The target was a nitroreductase domain-containing protein from Dikarya.

Target sequence: MVRALSSIASVYNRTSRALLALTHRRPASPLHTPQLSASPLAPTTTQFRTTMSGSAAFFEAVKGRRTIYALSSESTIPDEKIQEIVSEAVKHAPSSFNSQSSRAVLLLGDEHKKLWDITLNVLKGIVPEDQFPATEGRIKGFAAGHGTVLFFEDENAVKDLQSKFALYADRFPQWSQHASGILQYIVWTALETEGLGASLQHYNPLITSQVQSTWDLPESWTLVAQLVFGKPVAPAGDKTFEPIEGVRFKTFGKQ

Starting minibinder sequence: GFDLAAAMNELRLLLQLIAMYEEEKRNGRQDFSLFSGMTDEEAERVYESAIERAERLIREIEEAL

Every structure and every effect on binding described here was a computational prediction, and none was measured.

## Variant 1: p.Met20Val

The binder mutation p.Met20Val, in helix 1, gave a far poorer predicted binder than the starting design, which remained the running best. Methionine had rested against target Pro205 and Leu206. The shorter, β-branched valine may have failed to reach this nonpolar patch, although the variant could not be placed reliably on the target.

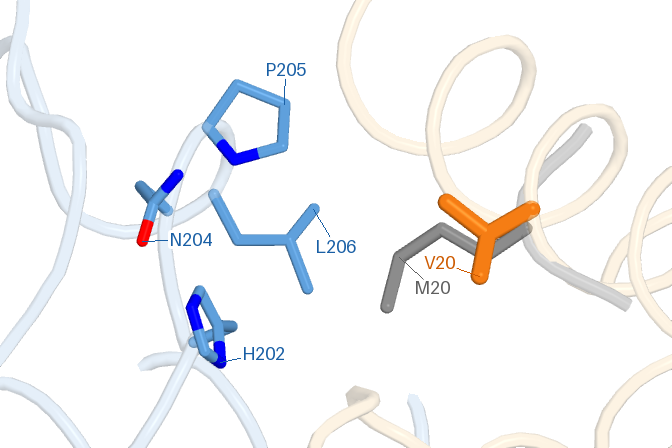
The p.Met20Val site, with the old side chain in gray, the new one in orange, and target His202, Asn204, Pro205 and Leu206 in blue. Throughout, dashed lines are the polar contacts of just the one model drawn; the discussion ignores those that don't recur across predictions.

## Variant 2: p.Phe32Tyr

In the binder's loop, p.Phe32Tyr scored about level with the running best and was not kept. Phenylalanine had touched target Trp188, Leu200 and His202. The more polar tyrosine retained only His202, suggesting that the other contacts contributed little.

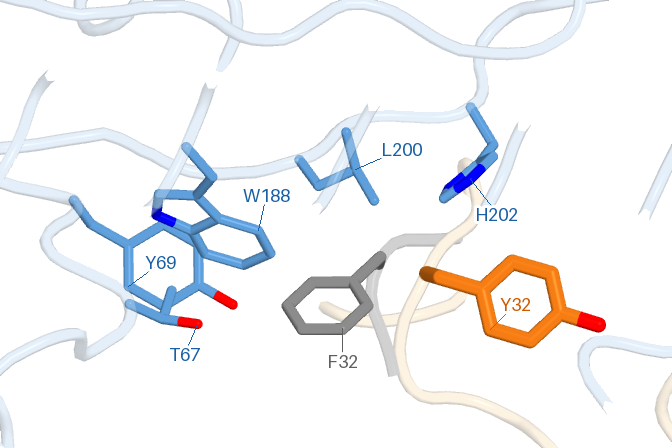
The p.Phe32Tyr site with target Trp188, Leu200 and His202.

## Variant 3: p.Gln16Ile

The predicted effect of p.Gln16Ile, in helix 1, was negative, and the mutation was dropped. Glutamine had lain against target Pro205. A β-branched side chain may have fitted poorly there, but the new binding position was too uncertain to show this.

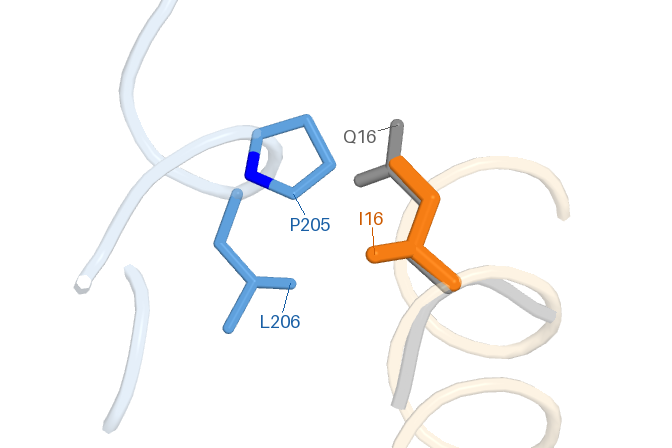
The p.Gln16Ile site with target Pro205 and Leu206.

## Variant 4: p.Ile58Ala

With p.Ile58Ala, in helix 2, the design came out ahead in the prediction and became the running best. Alanine preserved isoleucine's contacts with target Ile8 and Val11, while binder Glu55 now reached Ile8 and binder Glu62 reached Val11. Less bulk probably let helix 2 settle closer to the target helix.

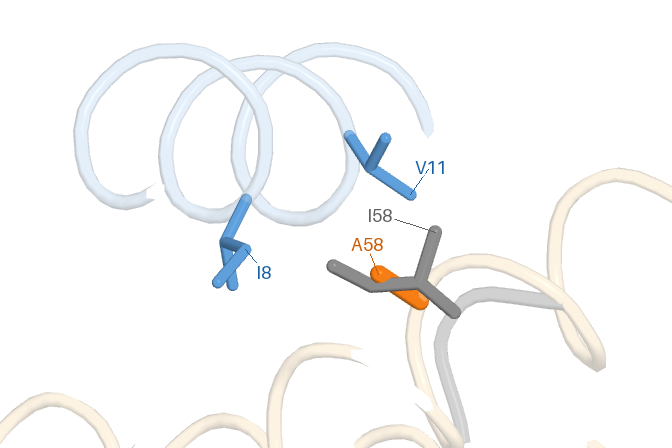
The p.Ile58Ala site with target Ile8 and Val11.

## Variant 5: p.Leu17Ala

The modelled interaction got stronger with p.Leu17Ala, in helix 1, and the mutation was carried forward. Both side chains touched target Ile126, but their surroundings differed. Binder Leu34 moved from target Leu123 and Tyr203 to Ile126 and Leu206, binder Ser36 met target Arg138, and binder Leu14 drew back from Ile126. Alanine apparently made room for the loop to sit differently.

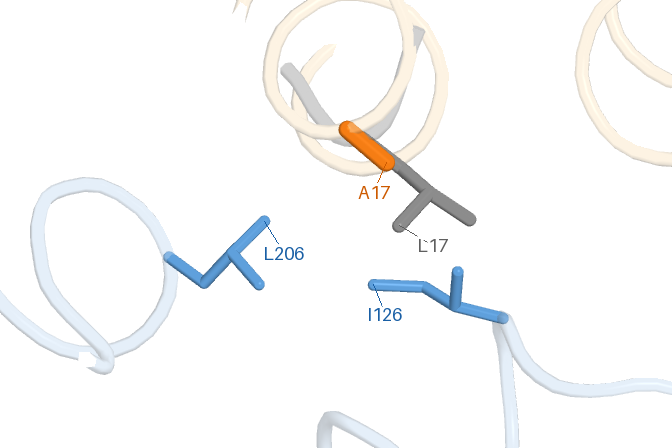
The p.Leu17Ala site with target Ile126 and Leu206.

## Variant 6: p.Glu62Trp

Near the end of helix 2, p.Glu62Trp had a neutral predicted effect and was set aside. Glutamate had touched target Val11 and formed a salt bridge with target Arg14. Tryptophan simply lay against Arg14, and binder Ile51 lost target Leu5. The ring's packing may have offset these losses.

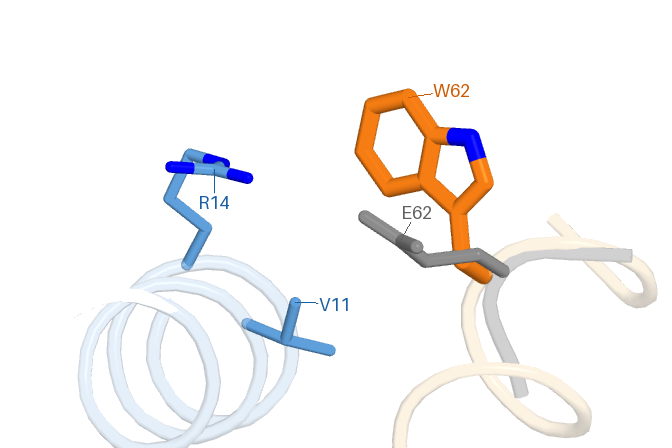
The p.Glu62Trp site with target Val11 and Arg14.

## Variant 7: p.Glu10Gln

The helix 1 mutation p.Glu10Gln produced a better predicted binder and joined the running best. Glutamate had lacked a consistent partner, whereas glutamine hydrogen-bonded to the backbone of target Gly125. An amide can donate a hydrogen bond to a backbone carbonyl, which a charged carboxylate cannot, and this plausibly explained the gain.

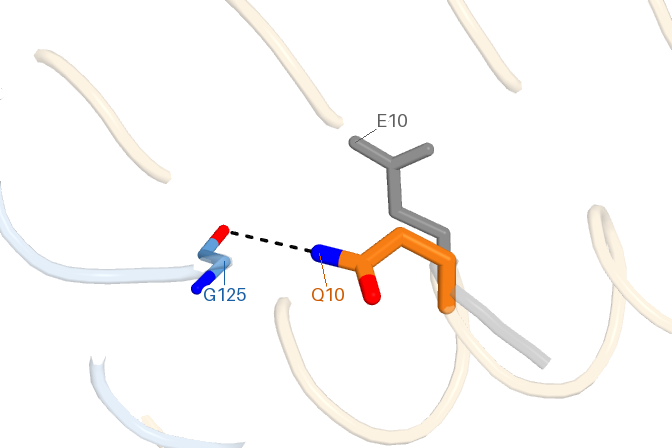
The p.Glu10Gln site with target Gly125.

## Variant 8: p.Val46Gly

The variant carrying p.Val46Gly, in helix 2, came out far behind in the prediction, so valine stayed. It had packed against target Pro128, while glycine only grazed Pro128 and Gln131. Binder Arg45 also lost its hydrogen bond to target Gln131, and binder Leu34 left target Leu206. Both the missing nonpolar surface and glycine's tendency to loosen helices could have contributed.

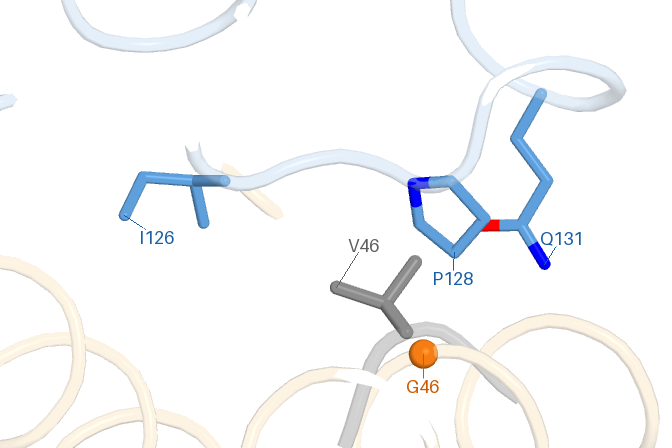
The p.Val46Gly site with target Ile126, Pro128 and Gln131.

## Variant 9: p.Ala54Ser

The prediction hardly moved with p.Ala54Ser, in helix 2, and alanine was retained. Either residue sat against target Ile8, so this small position seemed to tolerate a hydroxyl without profiting from it.

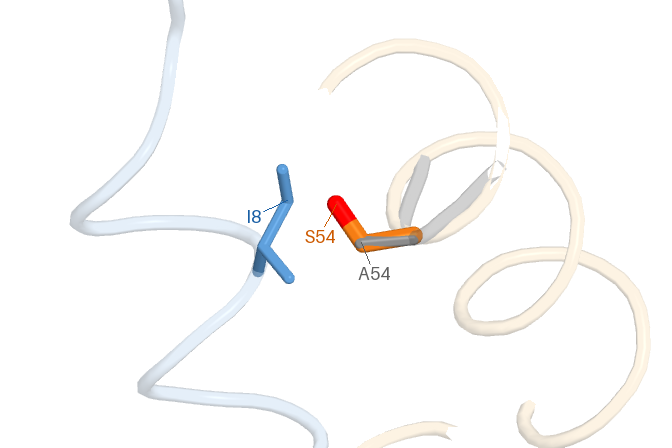
The p.Ala54Ser site with target Ile8.

## Variant 10: p.Asn27Thr

With p.Asn27Thr, late in helix 1, the variant scored above the running best and replaced it. Neither residue made lasting contact with the target. However, the backbone-to-backbone hydrogen bond with target His202 passed from binder Phe32 to Ser33, whose side chain also bonded to target Gln201 and the His202 backbone. The benefit was presumably indirect, arising from how the nearby loop lay.

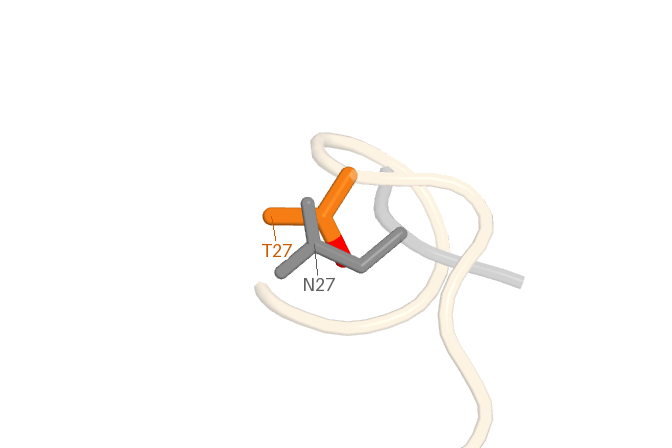
The p.Asn27Thr site, with no target residue near enough to be drawn.

## Variant 11: p.Ala17Leu

Restoring leucine in helix 1 through p.Ala17Leu made the modelled interaction far weaker, and alanine was kept. Position 17 still touched target Ile126, but binder Leu34 shifted from target Ile126 and Leu206 to Leu123 and Val127, and binder Ser36 lost its packing against target Arg138. This largely reversed the rearrangement in variant 5, supporting the idea that bulk here displaced the loop.

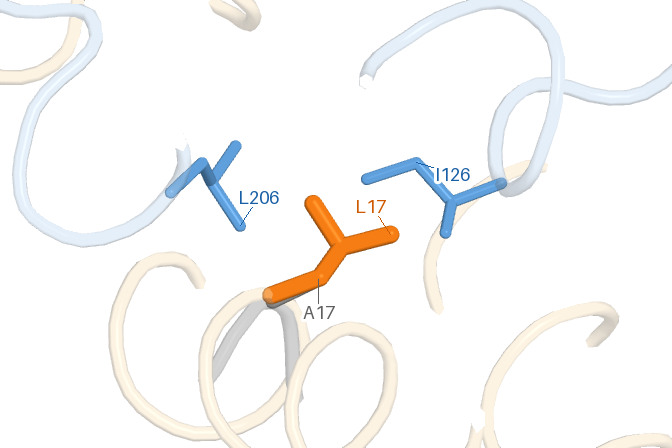
The p.Ala17Leu site with target Ile126 and Leu206.

## Variant 12: p.Leu13Val

In helix 1, p.Leu13Val gave a comparable predicted binder and was not adopted. Leucine had contacted target Val122 and Leu206, whereas valine contacted Ile126. Binder Met20 lost target Pro205, binder Ser49 gained target Pro128, and a hydrogen bond from binder Arg53 moved along the target backbone from Ile126 to Val127. These exchanges appeared to balance.

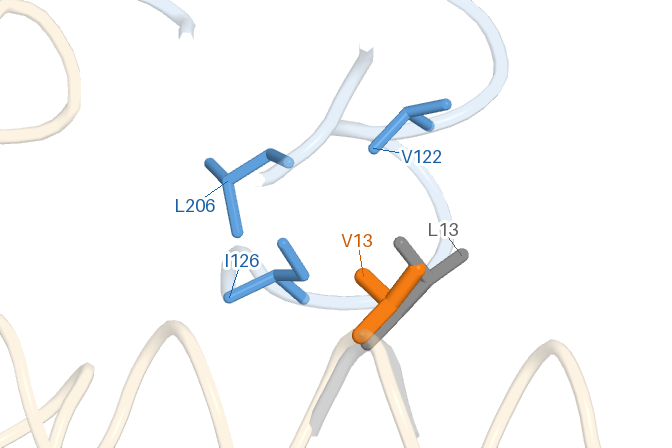
The p.Leu13Val site with target Val122, Ile126 and Leu206.

## Variant 13: p.Arg12Lys

The helix 1 mutation p.Arg12Lys scored much like the running best, which stood. Lysine preserved the positive charge and the packing against target Tyr12. It added a hydrogen bond to target Ser209, perhaps worth little because water competes for such bonds.

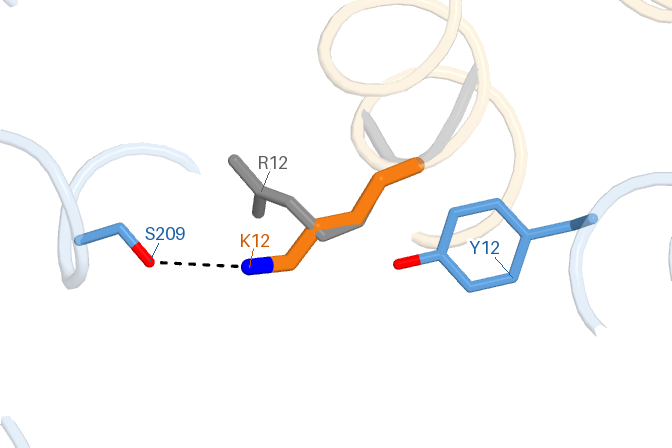
The p.Arg12Lys site with target Tyr12 and Ser209.

## Variant 14: p.Asp31Tyr

The loop mutation p.Asp31Tyr came out neither ahead nor behind in the prediction and was left out. Tyrosine leaned on target His202, which aspartate had only brushed, and binder Phe32 gained target Pro205. The contacts did not explain why the added packing brought no benefit.

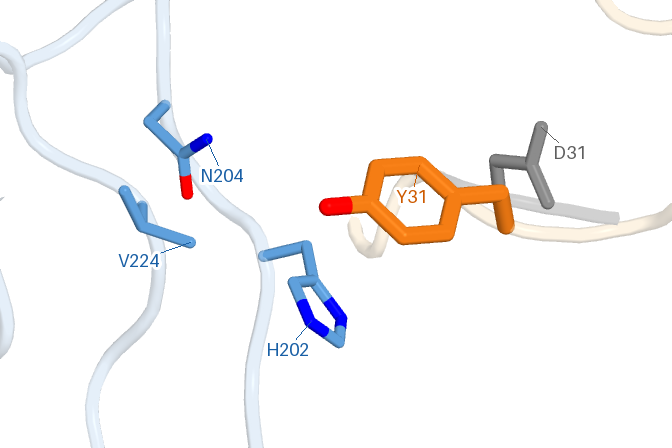
The p.Asp31Tyr site with target His202, Asn204 and Val224.

## Variant 15: p.Leu14Asp

The modelled interaction was about as strong after p.Leu14Asp, in helix 1, and leucine remained. Both residues merely skimmed target Gly125 and Ile126, which may explain why a charge was tolerated. The binder nevertheless shifted: its Met8 left target Tyr12, Thr15 and Ser16, while its Arg12, Leu15 and Gln16 gained target Ser209, Thr15 and Leu206, respectively.

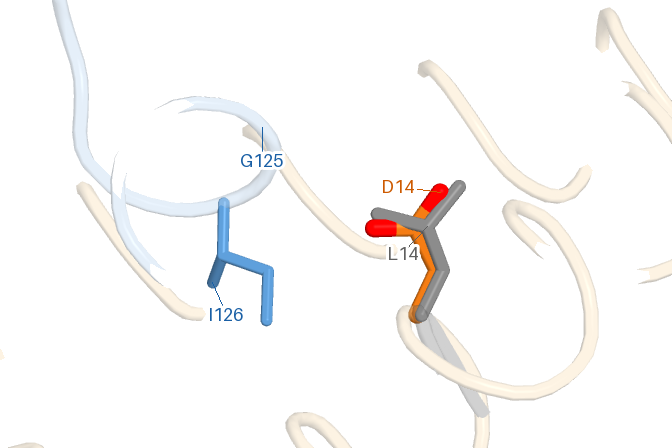
The p.Leu14Asp site with target Gly125 and Ile126, the old binder overlaid on the new pose.

## Variant 16: p.Ser36Glu

The predicted effect of p.Ser36Glu, in the loop, was negligible, so serine stayed. The backbone hydrogen bond to target Arg138 survived, but packing against it disappeared, as did the contact between binder Leu34 and target Leu206. Glutamate's new hydrogen bond to target Tyr69 possibly compensated.

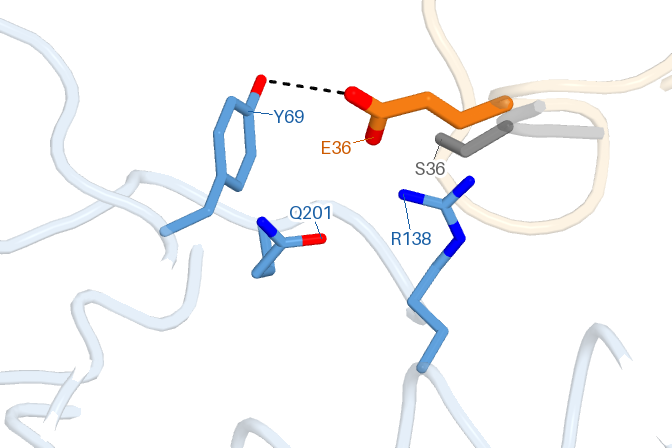
The p.Ser36Glu site with target Tyr69, Arg138 and Gln201.

## Variant 17: p.Thr39Ser

Also in the loop, p.Thr39Ser scored on a par with the running best and was not taken up. Neither residue engaged the target steadily, so the lost methyl group probably mattered little. Binder Phe32 gained target Pro205 and binder Glu55 gained target Ala4, without evident benefit.

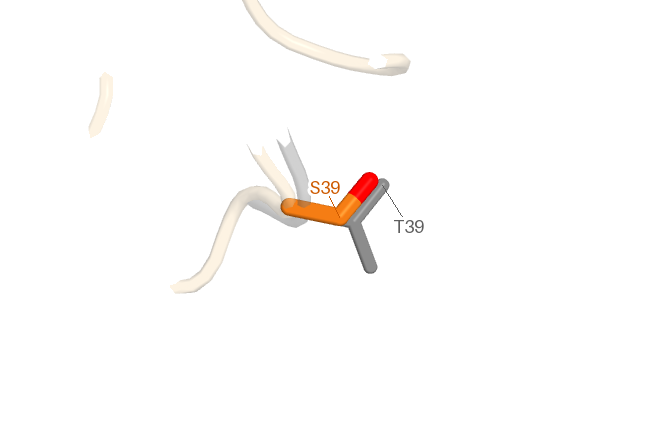
The p.Thr39Ser site, with no target residue close enough to show.

## The overall best design

The best design was variant 10, which carried p.Glu10Gln, p.Leu17Ala, p.Asn27Thr and p.Ile58Ala. It was a far better predicted binder than the starting design, and its interface was modelled with confidence.

Final sequence: GFDLAAAMNQLRLLLQAIAMYEEEKRTGRQDFSLFSGMTDEEAERVYESAIERAERLAREIEEAL

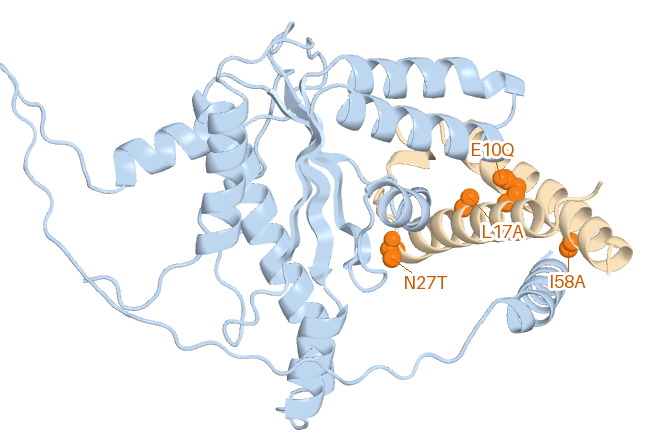
The whole final complex, with the target in pale blue, the binder in pale orange and the side chains that differ from the start as orange spheres.

## What the predictions favored

The predictions favored nonpolar cover for the target's N-terminal helix, supplied by binder Met8, Leu11, Leu15, Ile18 and Ile51 around target Leu5, Ile8 and Tyr12. Elsewhere they preferred longer side chains without β-branching, binder Gln16 and Met20, against target Pro205, and binder Val46 against target Pro128. At binder positions 17 and 58, alanine outperformed the larger hydrophobic residues tried, apparently by letting other binder residues settle onto the target.

The favored polar contacts included hydrogen bond donors facing the target backbone: binder Gln10 and Arg53 around target Gly125 and Ile126, and binder Ser33 at target His202, an arrangement that appeared with binder Thr27.

The binder changes to avoid were leucine at 17, valine at 20, glycine at 46 and isoleucine at 16 or 58. Positions 12, 13, 14, 31, 32, 36, 39, 54 and 62 each tolerated the one substitution tried, and an added contact alone did not reliably strengthen predicted binding.